Substitutions in a minibinder against a ribonuclease R winged-helix domain-containing protein

Target sequence: MGFKELLKEDQRLVILRSLHDMTGYEANESILDSCLDTYGHNISRDAVRTHLAWLEEQGFIEIRSVLDCQVAKLTGRGEDVATGQAVVPGVKRPRA

Starting binder, 64 residues: SDEEAYERLEELLNEAAQRYYDYDDNDVAVLRVVLSTVDSLDPHELTEEEIEAFEEILIEILRQ

Here is the predicted structure of the unmutated complex.
């Protein structure tokens, strides 16, 4: 409803879209933080990790840890949301 | 006051967010930056002059 909710939902969409654009559909949290910055979302690493945990709980990504760095990989359900083939609460609908 | 200025800014941000799908890509990019910048700061971290600058940007976007 408010702009803070729009930001969170859009940030989650940017994460999923960024993963969809990566070779192998995966990226570490540092790369995802940089992707978010490119789209105007300057958020902390902790905020990125919070989004990743939420996205994993929903089944849109899988997380593994490599040397204290999280690596996220897009699932089939996550791809459907990233492309707009599925629309779910908590992730912004892609723009045309 | 700073608090009153921030409340006006917040109302404009919410109004702009409701029309998110109506804007072109350039205006969306600007909106994302403004929203993210304001969200990253406490109300006390912005001067009234800075708040007024963001308001001008938002008003221009909303005129579409």
């Amino acid at each position: 409803m408010g702009f803070k909710e729009l930001l969170k939902e859009d940030q989650r969409l940017v994460i999923l879209r960024s993963l969809h654009d990566m070779t192998g559909y995966e990226a570490n949290e540092s790369i995802l933080d940089s992707c978010l910055d490119t789209y105007g979302h300057n958020i902390s690493r902790d905020a990125v990790r919070t989004h990743l945990a939420w996205l994993e709980e929903q089944g849109f990504i899988e997380i593994r840890s490599v040397l204290d760095c999280q690596v996220a990989k897009l699932t089939g359900r996550g791809e459907d949301v990233a492309t707009g083939q599925a629309v779910v609460p908590g992730v912004k609908r892609p723009r045309a | 006051s700073d608090e009153e200025a921030y409340e006006r800014l917040e109302e404009l941000l919410n109004e702009a967010a409701q029309r998110y799908y109506d804007y072109d890509d350039n205006d969306v990019a600007v909106l994302r930056v403004v929203l993210s910048t304001v969200d990253s700061l406490d109300p006390h971290e912005l001067t009234e002059e800075e708040i007024e600058a963001f308001e001008e940007i938002l008003i221009e976007i909303l005129r579409q």

The site included the target's helical residues Phe3, Lys4, Leu6, Leu7, Asp10 and Tyr39, its Gly40 to Ile43 loop, and its C-terminal Lys92, Arg93 and Arg95. The binder met it mainly with helices 1 and 2. Nothing was measured: all structures and outcomes were computed. Each mutant was built on and compared with the reference, the best design up to that point.

Carrying Asp25Tyr and Arg32Lys, the binder was predicted to bind far worse than the starting design. In helix 2, Asp25 had formed a salt bridge with target Arg95, while Arg32 had paired with target Asp10 and lain against target Tyr39 and His41. Tyrosine lacks the charge, and lysine lacks arginine's reach and flat tip. The mutant could not be placed reliably, and either change could have been responsible.

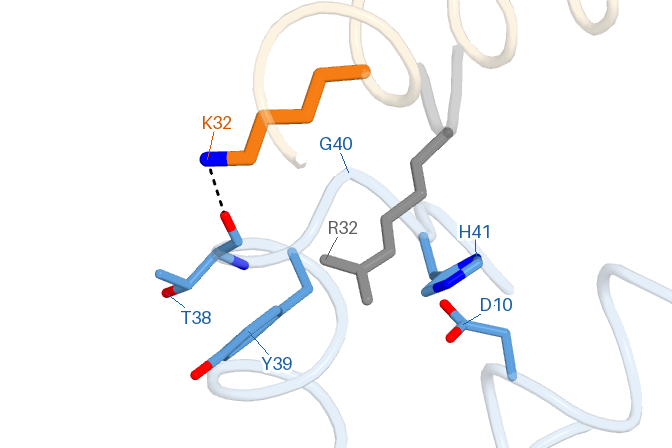
Arg32Lys near target Asp10, Tyr39 and His41, with the old side chain gray, the new one orange and target residues blue. The close-ups each come from a single predicted structure, whose polar contacts are dashed; the description keeps to bonds found in a majority of the models.

The computed binding call for Tyr20Phe was a large loss. Tyr20, in helix 1, had rested against target Leu6, Lys92 and Arg95 and hydrogen-bonded to target Asp10. Removing only its hydroxyl left the binding mode uncertain, suggesting that this bond mattered in the starting interface.

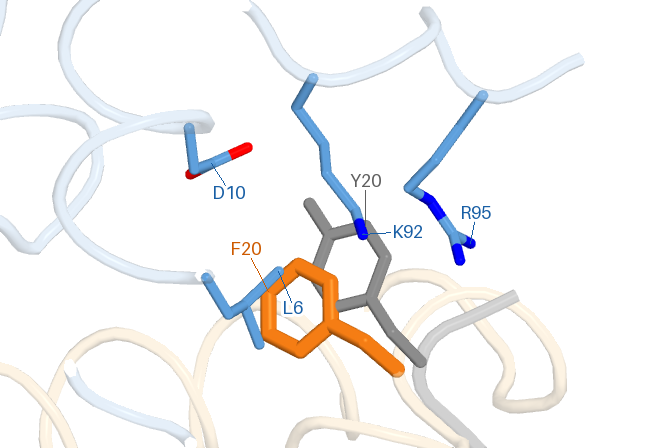
Tyr20Phe, overlaid on the earlier pose, with target Leu6, Asp10, Lys92 and Arg95.

With the reference as the baseline, Tyr21Asp raised predicted affinity. The helix 1 tyrosine had lain along target Lys92, Arg93 and Arg95, bonding to the Arg93 backbone. Aspartate traded this for a salt bridge with Lys92, and its negative charge probably suited this basic stretch. This mutant became the reference.

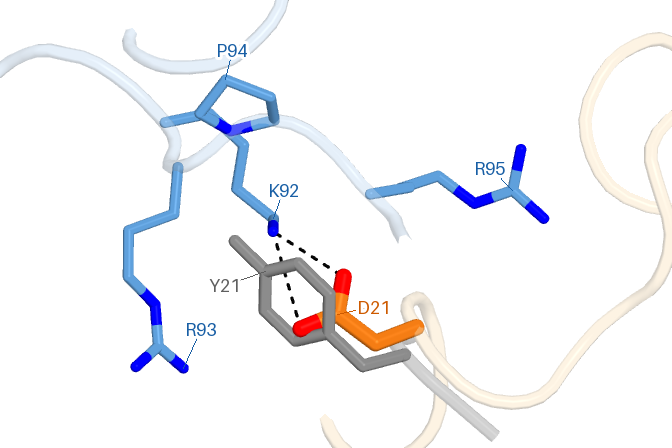
Tyr21Asp beside target Lys92, Arg93, Pro94 and Arg95.

For Val33Leu, the model indicated impaired binding. Leucine kept this helix 2 position's backbone hydrogen bond to target Gly40 but lost valine's packing against that residue. Its shape may have fitted the loop less well, although binder Ser36 gained contact with target Asn42.

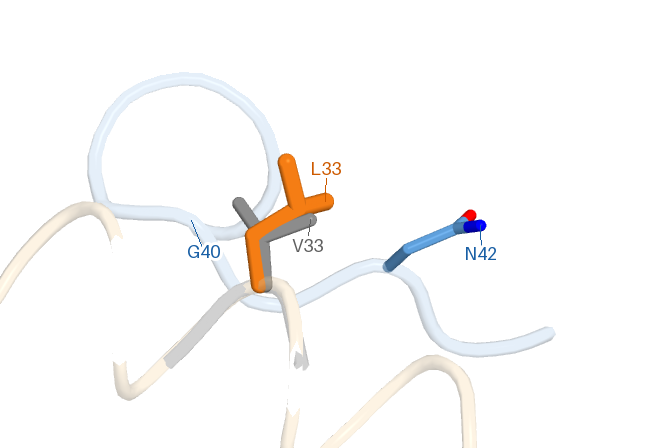
Val33Leu beside target Gly40 and Asn42.

When Tyr20Ser was introduced, the predicted verdict was severe impairment, with no dependable pose. Serine has a hydroxyl, but was probably too short either to reach target Asp10 or to replace the ring's packing against target Leu6, Lys92 and Arg95.

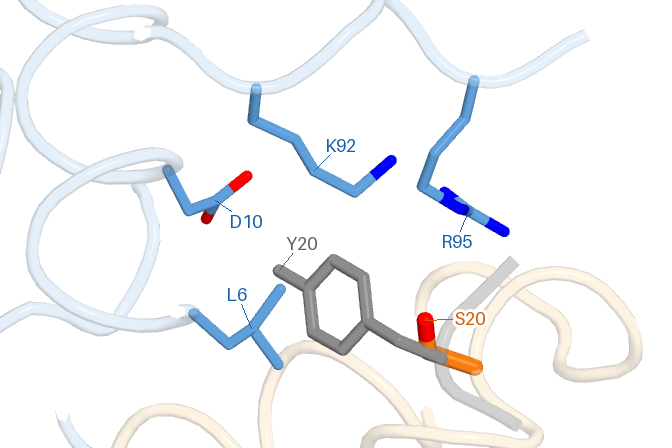
Tyr20Ser, superposed on the earlier pose, with target Leu6, Asp10, Lys92 and Arg95.

With Glu10Phe, Leu13Val, Ala17Pro and Arg32Glu, the binder was expected to bind much more weakly, and its position was unresolved. In helix 1, Glu10 had only grazed target Phe3, Leu13 had packed against it, and Ala17 had met both Phe3 and Leu6. Proline could have distorted that helix, and Glu32 could have repelled target Asp10, but the effects were not separable.

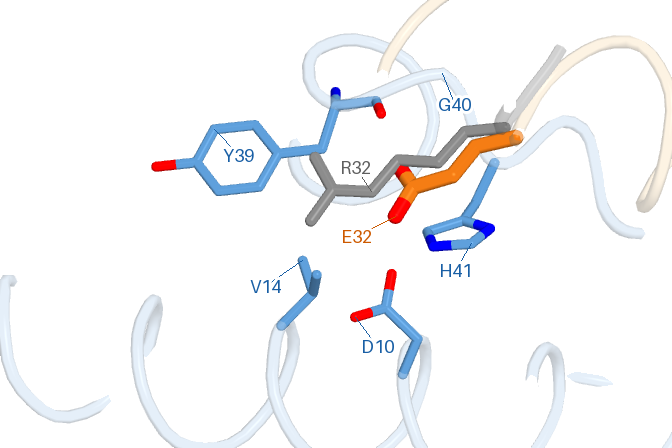
Arg32Glu, laid onto the earlier pose, near target Asp10, Tyr39 and His41.

The predicted call for Ala29Val was a gain in binding. Ala29, in helix 2, had scarcely reached target Gly40, whereas valine packed against target Tyr39. The extra methyl groups plausibly filled spare room beside the ring. Val29 was carried forward.

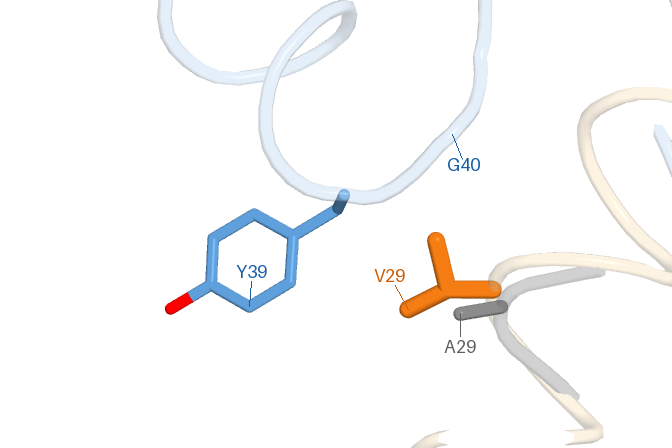
Ala29Val next to target Tyr39 and Gly40.

Relative to the reference, Leu13Phe with Ser36Gln sharply lowered predicted affinity. Leu13 had sat against target Phe3, and Ser36, in helix 2, had hydrogen-bonded to the target's Gly40 backbone. Both replacements were larger and may have crowded the interface, though no reliable complex emerged to show it.

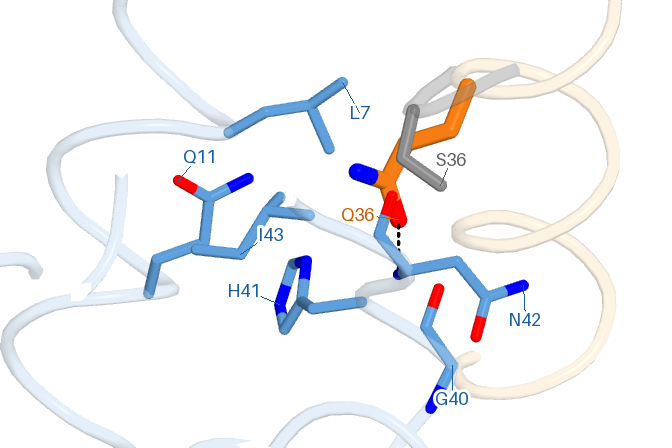
Ser36Gln near target Leu7, Gln11 and residues Gly40 to Ile43.

The model output for Ala17Lys with Val33Ile was greatly impaired binding, without a credible pose. Ala17 had nestled against target Phe3 and Leu6, and Val33 against target Gly40. A long, charged lysine seemed ill suited to alanine's nonpolar niche, but isoleucine may also have contributed.

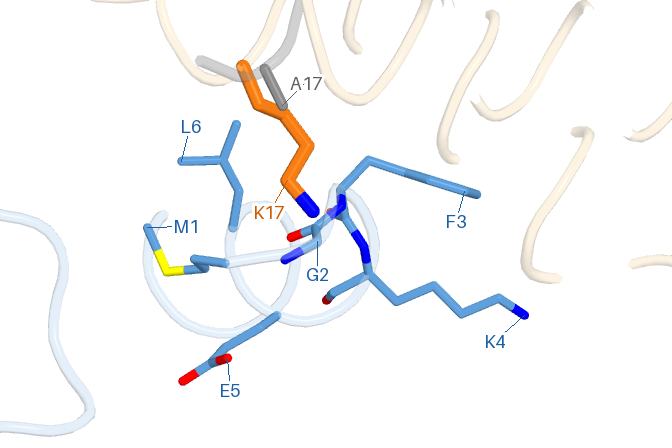
Ala17Lys, overlaid on the earlier pose, beside target Met1 to Leu6, including Phe3.

Once Asn14Ser and Leu35Trp were introduced, the computed verdict was a large impairment. In helix 1, serine lost Asn14's hydrogen bond to the target's Phe3 backbone. In helix 2, tryptophan kept leucine's contacts with target Phe3 and Leu7 and added Leu6, but binder Ala17 lost Leu6 and binder Arg32 stopped packing on target Tyr39. The missing bond, the bulky ring or both may have been at fault.

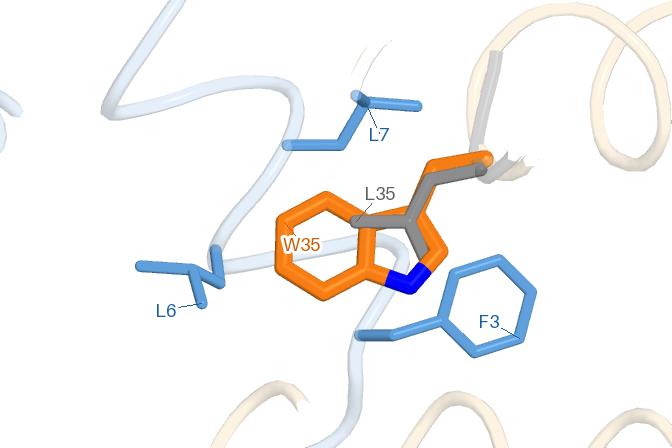
Leu35Trp against target Phe3, Leu6 and Leu7.

Carrying Val33Lys and Leu35Met, the binder improved in predicted binding. Lys33 retained both the backbone bond and the packing with target Gly40, and Met35 still met target Phe3 and Leu7. Binder Ser36 gained target Leu7, while binder Arg32 lost its packing on target Tyr39. Flexible side chains may have settled better, but the contacts offered no clear explanation. Both substitutions entered the reference.

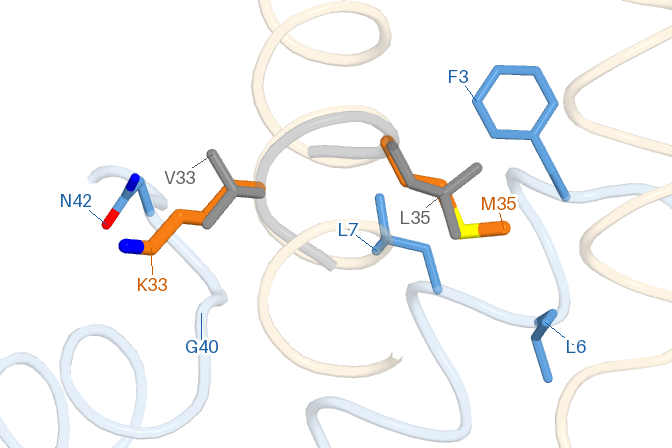
Leu35Met and Val33Lys with target Phe3, Leu6, Leu7, Gly40 and Asn42.

The binding call for Asn14Asp, Tyr20Met, Tyr23Phe and Ser36Val together was a predicted gain. Asp14 kept the bond to the target's Phe3 backbone and added contact with target Gly2. Val36 gave up serine's backbone bond to target Asn42 and packed against target Leu7 and Ile43, and binder Val38 reached target Phe3. Met20 lost tyrosine's hydrogen bonds and most of its packing, so Tyr20 was dispensable in this combination. Phe23, in the loop between the helices, lost a backbone bond to target Arg95. Better nonpolar packing may have outweighed these losses, although no substitution could be credited alone. The whole set was kept.

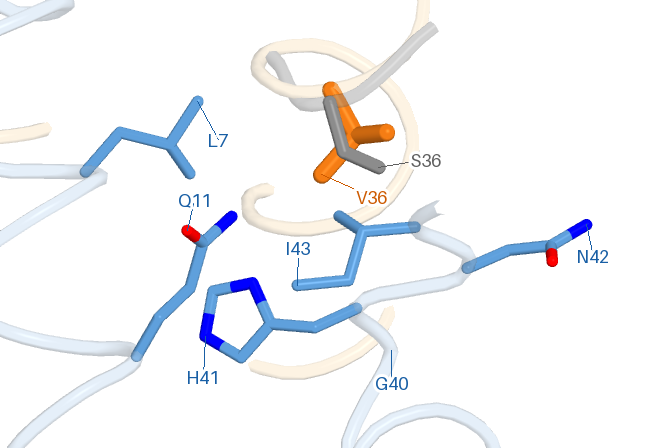
Ser36Val among target Leu7, Gln11 and Gly40 to Ile43.

Against that baseline, Glu10Asp, Val29Thr, Arg32Met and Val36Ile lowered computed affinity greatly. The binder's shortened residue 10 drew back from target Phe3, and the more polar Thr29 lost target Tyr39. Met32 touched target Asp10 but could not reproduce arginine's salt bridge or its hydrogen bonds to target Tyr39 and His41. Ile36 moved from target Leu7 and Ile43 to Gly40 and His41, and binder Asp21 switched from target Lys92 to Arg93, suggesting that the interface had shifted.

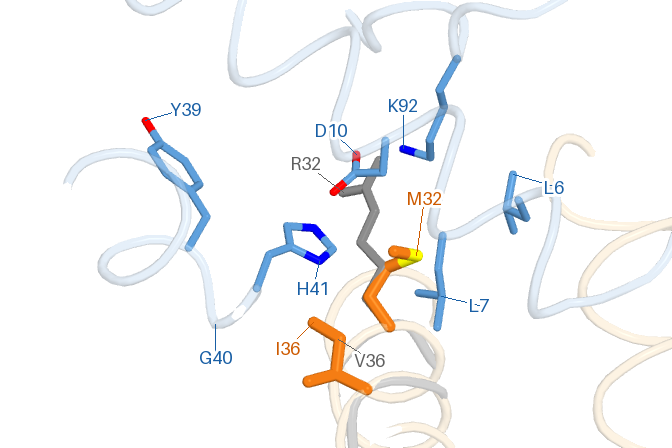
Arg32Met and Val36Ile, with the old binder laid onto the new pose, near target Leu7, Asp10, Tyr39 and His41.

For Leu13Thr, Arg32Glu, Val36Thr and Asp39Gln, the model returned far weaker binding and no trustworthy placement. The threonines put hydroxyls where Leu13 had met target Phe3 and Val36 had met target Leu7 and Ile43. Glu32 reversed the charge facing target Asp10, and Gln39 replaced a helix 2 residue lying against target Lys4 and Leu7. Charge repulsion and poorer nonpolar packing were both plausible causes.

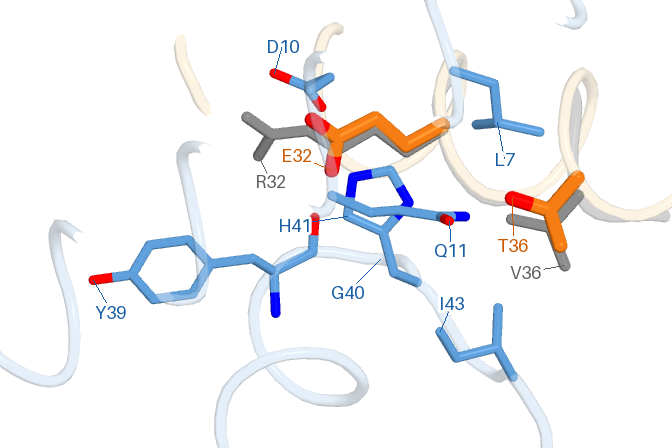
Arg32Glu and Val36Thr, superposed on the earlier pose, near target Leu7, Asp10, His41 and Ile43.

When Val28Leu and Asp39Ser were introduced, the predicted verdict was essentially no change. Val28, in helix 2, had only brushed target Arg95, and leucine made no lasting contact. Ser39 kept target Lys4 but lost Leu7, while binder Met20 gained packing on target Lys92. Both positions appeared tolerant, and the reference stayed as it was.

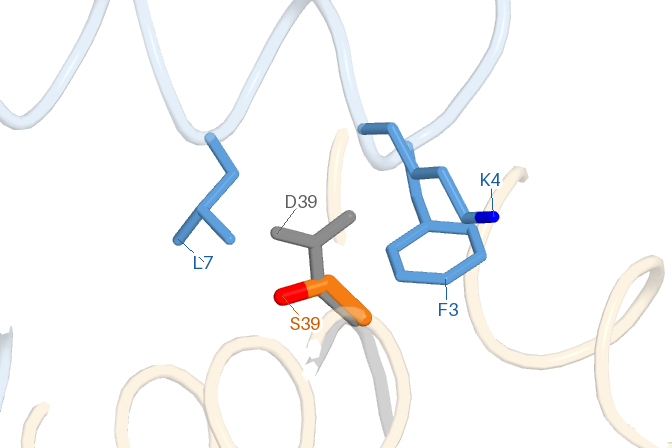
Asp39Ser beside target Phe3, Lys4 and Leu7.

With Ala17Asn, Asp25Ser, Arg32Met and Val36Leu, the binder was predicted to be severely impaired, and its pose was uncertain. The mutant removed the charges that had paired with target Arg95 and Asp10, put a polar amide beside target Phe3 and Leu6, and enlarged the residue meeting target Leu7 and Ile43. Any of these could have contributed.

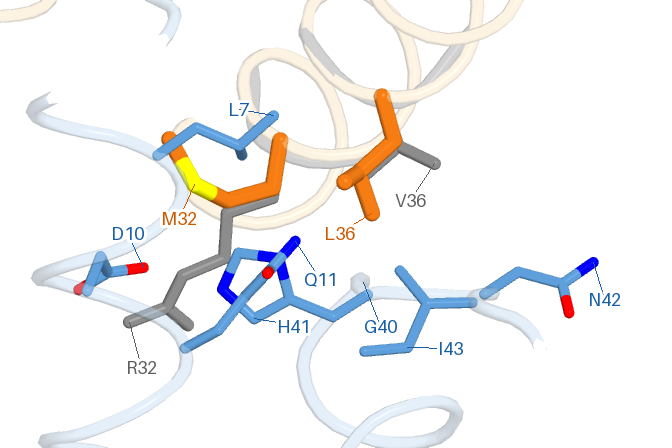
Arg32Met and Val36Leu, overlaid on the earlier pose, near target Leu7, Asp10, His41 and Ile43.

The best design overall carried Asn14Asp, Tyr20Met, Tyr21Asp, Tyr23Phe, Ala29Val, Val33Lys, Leu35Met and Ser36Val. It was predicted to bind far better than the start, with a confidently modelled interface.

Final sequence: SDEEAYERLEELLDEAAQRMDDFDDNDVVVLRKVMVTVDSLDPHELTEEEIEAFEEILIEILRQ

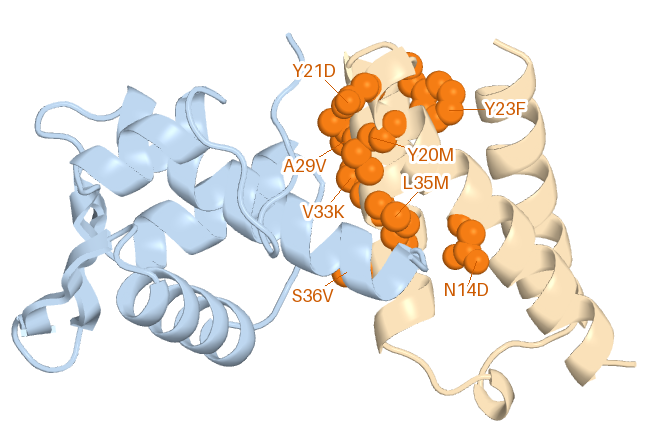
The final complex, with the target pale blue, the binder pale orange and side chains that differ from the start as orange spheres.

The predictions favored a binder that covered the target's Phe3, Leu6, Leu7 and Ile43 patch with modest nonpolar side chains: Leu13, Ala17, Met35, Val36 and Val38. Around these, they favored Asp14 or Asn14 bonding to the target's Phe3 backbone, Val29 against target Tyr39, and a residue 33 that packed on target Gly40. Charges were best matched, with binder Arg32 facing target Asp10, Asp21 facing target Lys92 and Asp25 facing target Arg95. Of the gains, only Asp21 and Val29 were isolated by single substitutions.

The predictions disfavored replacing binder Arg32, Asp25, Leu13 or Ala17, and tryptophan at position 35, although that evidence came entirely from combined substitutions. Phenylalanine or serine at binder position 20 and leucine at 33 were unfavorable on their own, while methionine at 20 was accepted alongside other changes. Binder positions 28 and 39 appeared to leave room for variation.